The starting design was a 126-residue nanobody modelled against a bacterial HicB-like antitoxin domain-containing protein, where it lay across several strands, the adjoining loops and part of a helix. All structures and binding effects described here were computed, and none was measured.

Target sequence: MLQYHVGFYMPRGEDRMVVAEVLDFPGVVSQGFDLADARAMIASALEDMAESYLEGGRPLPPPSATATDPEADLVELIPLSVATGVMRPDPARPTSTKR

Starting nanobody: EVQLVESGGGLVQPGGSLRLSCAASGRTFGLVALAWYRQAPGKGRELVAGIYSNGILNYADSVKGRFTISRDNAKNTLYLQMNSLRPEDTAVYYCVAYYWNEGATRPGPGAIIEYWGQGTLVTVSS

Computed backbone of the complex, before any changes:
Amino acid sequence: MLQYHVGFYMPRGEDRMVVAEVLDFPGVVSQGFDLADARAMIASALEDMAESYLEGGRPLPPPSATATDPEADLVELIPLSVATGVMRPDPARPTSTKR
Amino acid sequence: EVQLVESGGGLVQPGGSLRLSCAASGRTFGLVALAWYRQAPGKGRELVAGIYSNGILNYADSVKGRFTISRDNAKNTLYLQMNSLRPEDTAVYYCVAYYWNEGATRPGPGAIIEYWGQGTLVTVSS
């Protein structure tokens, strides 16, 4: 099980969404109407991006113990489960995630 | 350049139903979420219901079980079915679209662009 760092950016001023980014996996970003949604959405986005990498024959970026962003309001570790060698859909996981 | 046009508002008695529509045009790439917000007189805007691009839903507690958000991706149209309406549902209802800001140089609040419709008035009154 890999663990990545997720930065959360709380809404300010007229902005209404929480933004989330996986700091040690470039290109994995998501948003939510609240923090609970942003947590769920970034986890789903991470799984989708990882699946795309593995289907394309690309190794996943290694997690970084030093990943941080001083502008993030909160940084959390998030797990990623990866099947050995070949990614297969988890039959218990909800579908319909898009980039 | 995103244009949002709401329709379906009006006057309805308590316990009645309305269906709001929002036609979106101008941009198809980078959609994050669509939502309905409402603003009652003298109050701030509040989220009523949202739907993320992956289909996951978010409802305010005050409307759960009474309102249903949905979208038709082929028609690029957002809907809000409002049942069992109450006087406290009286407000201007806004359609809102959230897009990824492709010009943003970093993650954070400025990474999302939001577009608002002009609103449609819903009045629930005897």

Numbering runs sequentially along each chain, without an antibody scheme. Binder Ala33, Ala35, Leu47, Tyr52, Asn58 and Tyr98 surrounded target Phe33, and Tyr52 and Asn58 also hydrogen-bonded to target Asp37 on the helix. In CDR3, binder Trp100, Pro107 and Ile112 rested on the target's strands. Like charges met where binder Arg45 approached target Arg16 and binder Glu114 approached target Asp15.

Trial 1 made N54R+I112Q. Binder Asn54 in CDR2 had grazed target Met41, and Ile112 had rested against target Gln31. The pair was strongly disfavored by the calculation and was dropped. No reliable binding arrangement emerged, so neither the long, charged arginine nor the loss of the nonpolar isoleucine could be singled out.

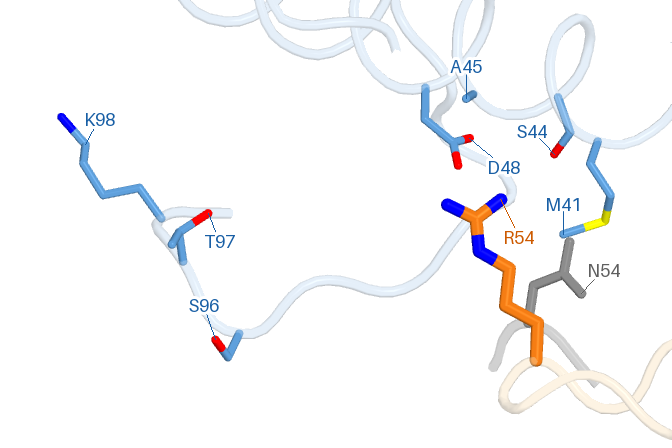
N54R near target Met41, Ser44 and Asp48, with the old side chain gray, the new one orange and target residues blue. In every panel, a dashed line is a polar contact in that particular model; the text goes by what most predictions agree on, which may be fewer bonds.

Trial 2 tested P109L in CDR3, where the proline had only brushed target Tyr9, Arg12 and Asp15. Predicted binding was essentially unchanged, and the start remained the working design. Leucine made similarly faint contact with target Tyr9 and Glu71, suggesting that this side chain contributed little.

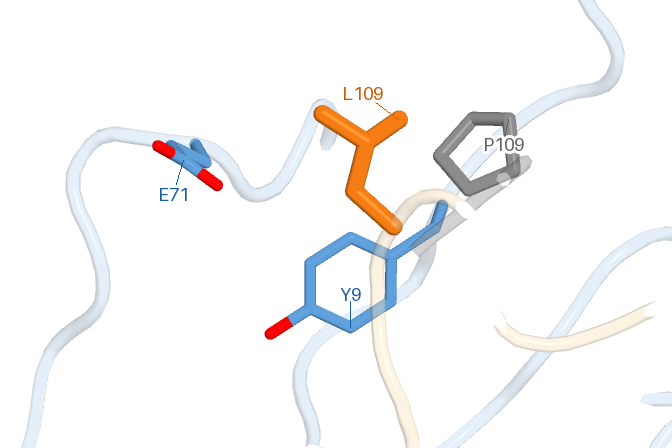
P109L beside target Tyr9 and Glu71, with the old binder laid onto the new pose.

Trial 3 combined L34M+P109L, changing the same proline along with a CDR1 leucine at the fringe of target Phe33. The pair was predicted to be harmless but was not kept. Binder Met34 stayed marginal, Leu109 settled against target Tyr9 and Glu71, and binder Asn58 gained a hydrogen bond to target Asp34. These added contacts brought no evident benefit.

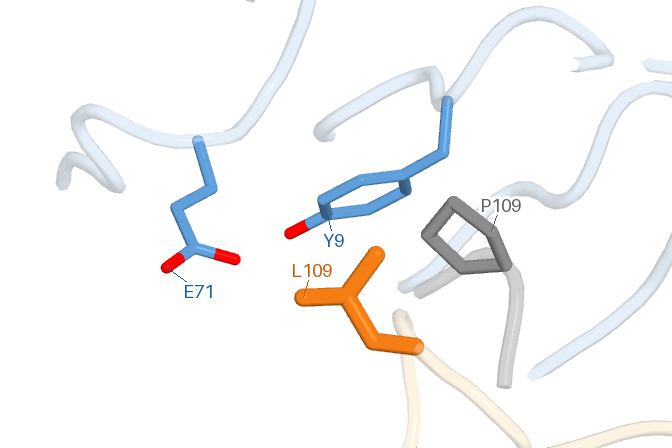
P109L from L34M+P109L, near target Tyr9 and Glu71, with the old binder superimposed on the new pose.

Trial 4 introduced Y52M in CDR2. The tyrosine had lain against target Gly32, Phe33, Asp37 and Met41, hydrogen-bonding to Asp37 and the Phe33 backbone. The mutation was predicted to destabilize the complex greatly, and tyrosine stayed. The nanobody could no longer be placed with confidence, plausibly because flexible methionine offered neither a flat ring nor a side-chain hydrogen-bond donor.

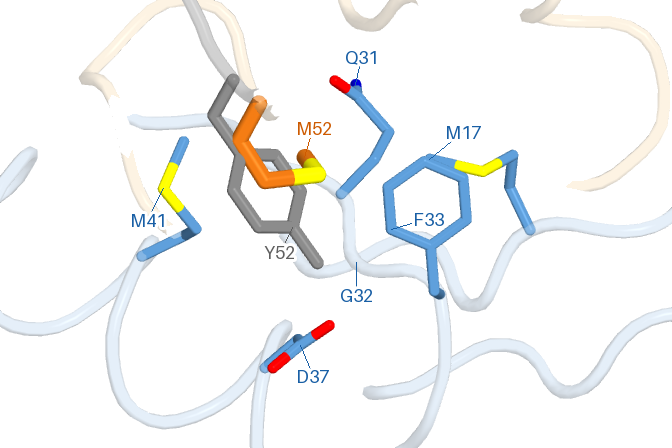
Y52M among target Gly32, Phe33, Asp37 and Met41.

Trial 5 made N54Y, replacing the asparagine that skimmed target Met41. Predicted binding was reduced, and the mutation was discarded. There was no trustworthy model of the complex to explain why, although both large residues tried here appeared in disfavored designs, which may indicate a poor tolerance for bulk.

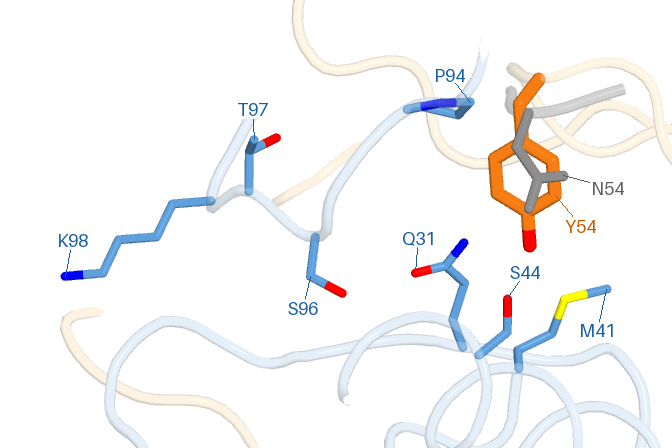
N54Y near target Gln31, Met41 and Ser44.

Trial 6 tested Y98F, removing the hydroxyl from a CDR3 ring that leaned on target Met17 and Phe33. Predicted binding was improved, and this became the working design. Phenylalanine kept both contacts, while binder Asn58 gained a hydrogen bond to target Asp34 and binder Glu114 came against target Arg16. The hydroxyl may have been costly to bury beside nonpolar side chains.

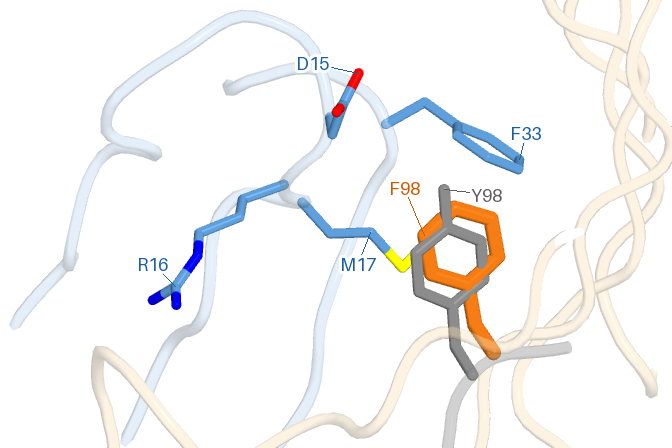
Y98F with target Asp15, Arg16, Met17 and Phe33.

Trial 7 made A33Y+G108V. Binder Ala33 in CDR1 had sat against target Phe33, and binder Gly108 had lightly touched target Tyr9 and Val19. The pair was predicted to be very harmful and was set aside. The calculation found no dependable placement. Tyrosine might have crowded the target's ring, or valine might have strained CDR3, but the effects were not separated.

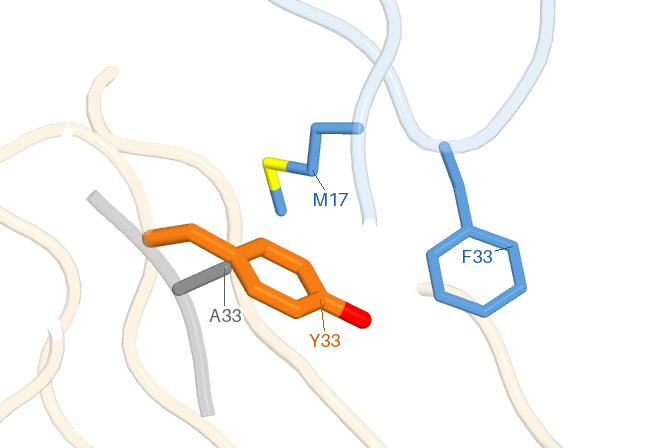
A33Y beside target Met17 and Phe33.

Trial 8 introduced F98G, removing the ring that met target Met17 and Phe33. Predicted binding was about the same, and the working design kept Phe98. Glycine had no lasting target contact, but binder Ala33 reached target Met17, binder Tyr52 reached target Gln31, and binder Pro107 traded target Tyr9 for Val29. The bond from binder Asn58 to target Asp34 disappeared. Neighbors apparently compensated for the ring, consistent with the earlier gain having come from losing the hydroxyl.

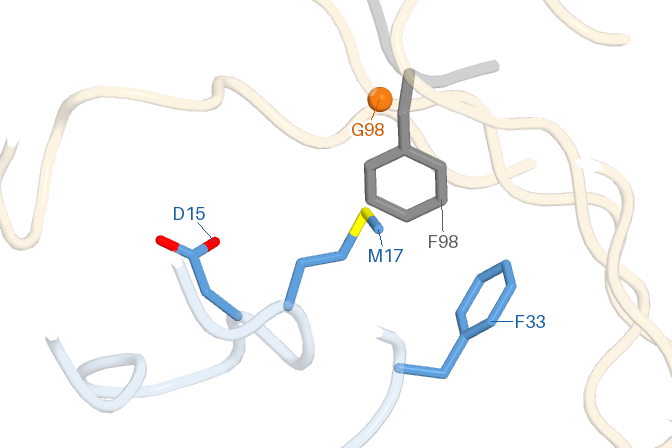
F98G with target Asp15, Met17 and Phe33.

Trial 9 tested P107Y, where the CDR3 proline had covered target Tyr9 and Glu21. The calculation neither favored nor disfavored it, so proline stayed. Tyrosine retained only the Glu21 contact, suggesting that a larger residue could be accommodated here without adding useful packing.

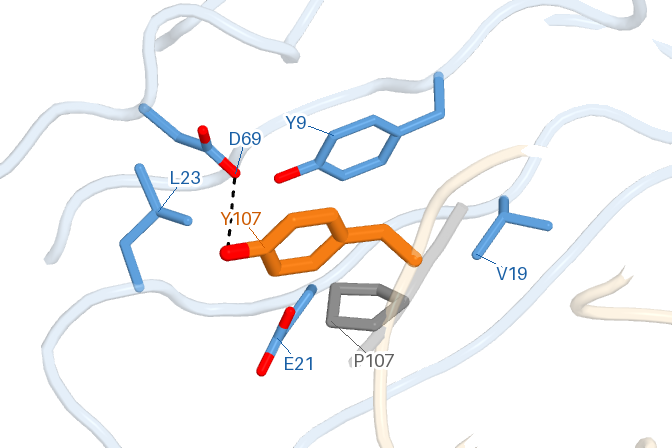
P107Y near target Tyr9, Val19 and Glu21.

Trial 10 made Y52T, replacing the ring that spanned target Gly32, Phe33, Asp37 and Met41. Predicted binding was sharply reduced, and the mutation was rejected. Threonine still touched target Phe33 and Met41 but made neither of tyrosine's hydrogen bonds, probably because its hydroxyl could not reach far enough. A new contact between binder Ala33 and target Met17 did not make up for this, nor did the separation of binder Glu114 from target Asp15.

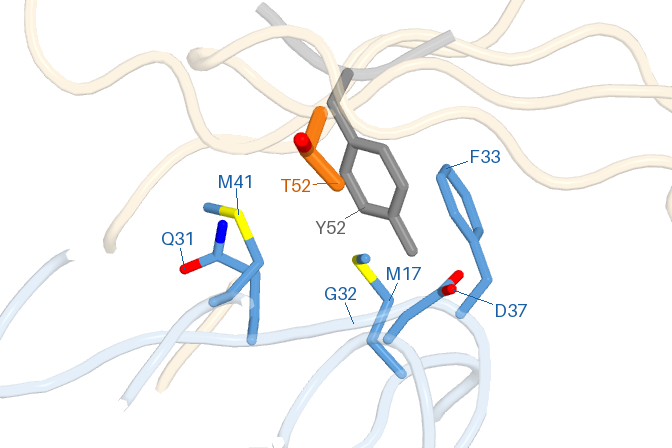
Y52T among target Gly32, Phe33, Asp37 and Met41.

Trial 11 combined L31I+E114N. Binder Leu31 in CDR1 had no persistent target contact, whereas Glu114 in CDR3 pressed against target Arg16 and the like-charged Asp15. The pair was favored by the calculation and entered the working design. Binder Ile31 also lacked a steady partner, while Asn114 hydrogen-bonded to the backbone of target Glu14. Withdrawing a long acidic side chain from this loop was a plausible cause, although neither mutation was tested alone.

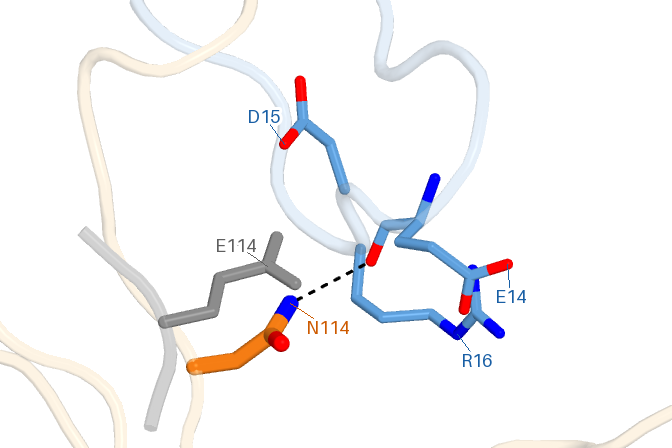
E114N beside target Glu14, Asp15 and Arg16.

Trial 12 introduced P107G at a proline that by then rested on target Glu21. It was predicted to be harmless but was not carried forward. The glycine backbone hydrogen-bonded to Glu21, and binder Arg106 gained a salt bridge to that residue and a hydrogen bond to target Tyr9. Binder Gly110 lost its backbone bond to target Asp15, which, together with a looser loop, may have offset the gains.

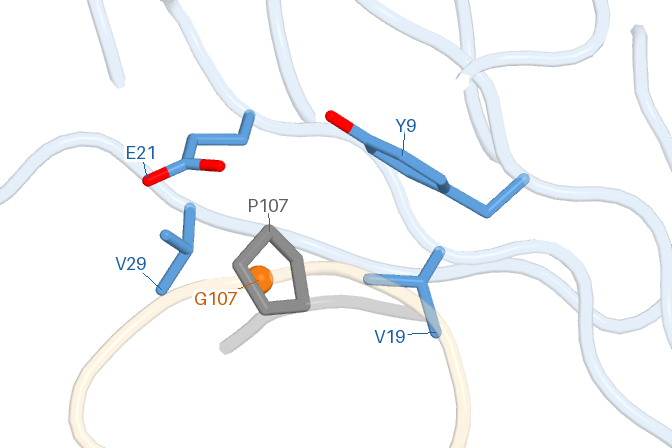
P107G with target Tyr9, Val19, Glu21 and Val29.

Trial 13 tested N114D, changing the amide that bonded to the backbone of target Glu14. Predicted binding was effectively unchanged, and asparagine was retained. Aspartate lost the bond and only grazed target Glu14 and Arg16. Neither that bond nor a neutral charge therefore seemed essential, and any penalty from glutamate more likely reflected its longer reach toward target Asp15.

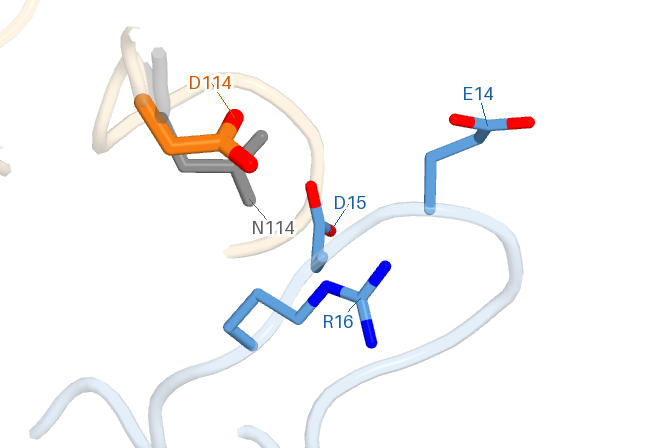
N114D beside target Glu14, Asp15 and Arg16.

Trial 14 made N58K in CDR2, where asparagine had touched target Phe33 and hydrogen-bonded to target Asp34 and Asp37. The mutation was predicted neither to stabilize nor to destabilize the complex and was left out. Lysine lay along Phe33 and Asp37 and formed salt bridges with both aspartates. The cost of stripping water from these charges and ordering a long side chain may have cancelled the attraction.

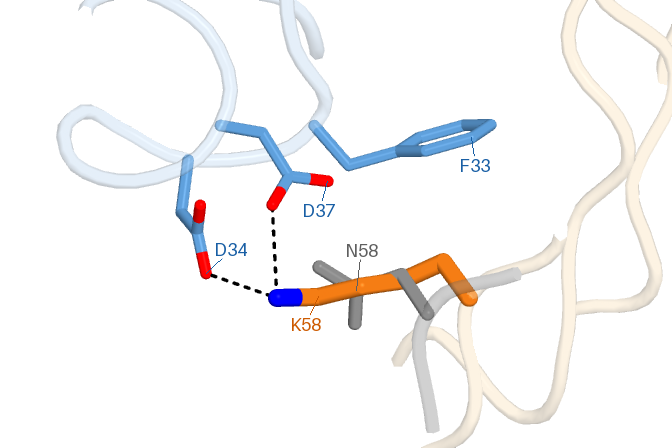
N58K with target Phe33, Asp34 and Asp37.

Trial 15 introduced Y52H. In the working design, the tyrosine had contacted target Met17, Gly32, Phe33, Asp37 and Met41, with hydrogen bonds to Asp37 and the Phe33 backbone. The mutation was predicted to be helpful and was adopted. Histidine hydrogen-bonded to target Gln31 and Asp37 while nestling against Gln31, Phe33 and Met41. Binder Ala33 replaced Val32 against target Met17, and binder Asn58 lost its bond to target Asp37. A compact ring with two nitrogens probably suited this partly polar site, linking strand to helix while preserving flat packing that methionine and threonine could not supply.

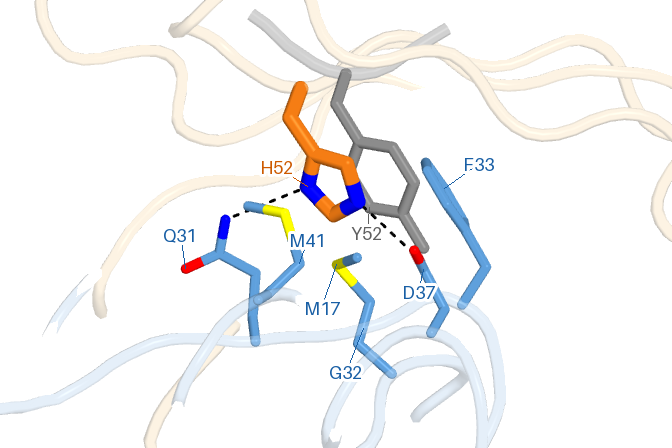
Y52H among target Gln31, Phe33, Asp37 and Met41.

Trial 16 combined A33T+F98I. Both binder residues had contacted target Met17 and Phe33, and Phe98 also met target Arg16. The pair was predicted to destabilize the complex severely and was not kept. Binder Thr33 held alanine's contacts and hydrogen-bonded to target Gln31, while binder His52 and Ile112 lost their hold on that glutamine. Binder Ile98 reached only target Met17, and binder Asn54 and Trp100 picked up target Met41 and Ser30, respectively. The two branched side chains may have disturbed the central packing, though neither could be blamed individually.

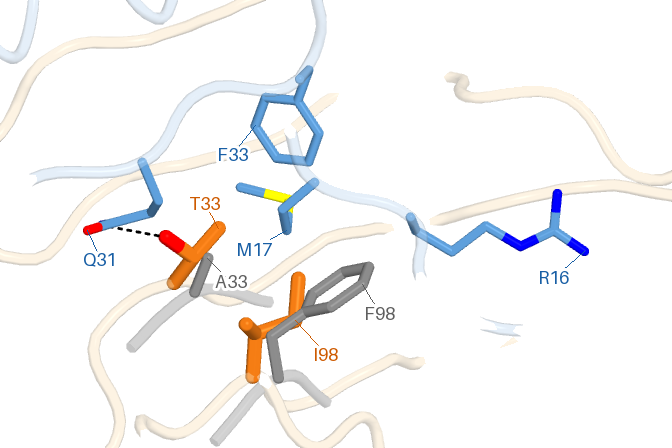
A33T+F98I with target Arg16, Met17, Gln31 and Phe33.

The best design overall came from trial 15 and carried L31I+Y52H+Y98F+E114N. Its predicted binding was greatly improved over the start, and its interface was modelled with confidence.

Final nanobody: EVQLVESGGGLVQPGGSLRLSCAASGRTFGIVALAWYRQAPGKGRELVAGIHSNGILNYADSVKGRFTISRDNAKNTLYLQMNSLRPEDTAVYYCVAFYWNEGATRPGPGAIINYWGQGTLVTVSS

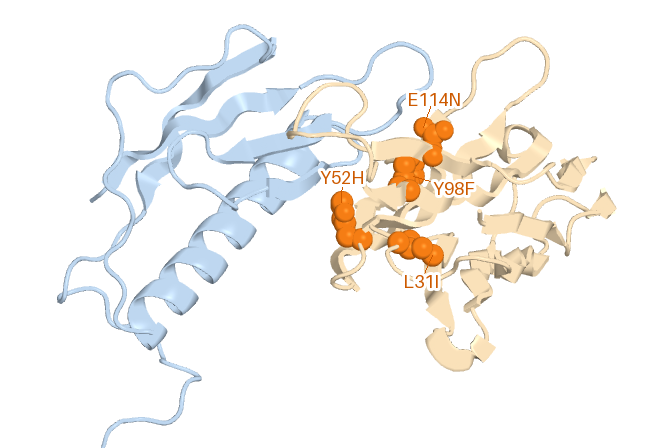
The whole final complex, with the target pale blue, the binder pale orange and side chains that differ from the start as orange spheres.

Taken together, the predictions favored a largely nonpolar cradle for target Phe33 and Met17, formed by binder Ala33, Ala35, Leu47 and Phe98. Binder position 52 was the most demanding of those tested alone and called for a ring able to hydrogen-bond to target Asp37, with histidine ahead of tyrosine. At binder position 98, phenylalanine was preferred to tyrosine, although glycine did about as well. Beside target Asp15, asparagine or aspartate served at binder position 114, with the caveat that the gain over glutamate came together with L31I.

Binder positions 58, 107 and 109 tolerated the substitutions tried, and extra salt bridges brought no predicted advantage. The predictions argued against methionine or threonine at binder position 52 and tyrosine at 54. They also disfavored N54R+I112Q and both pairs that enlarged binder Ala33, so the cautious choice was to keep positions 33 and 54 small and leave Ile112 against the target's strands.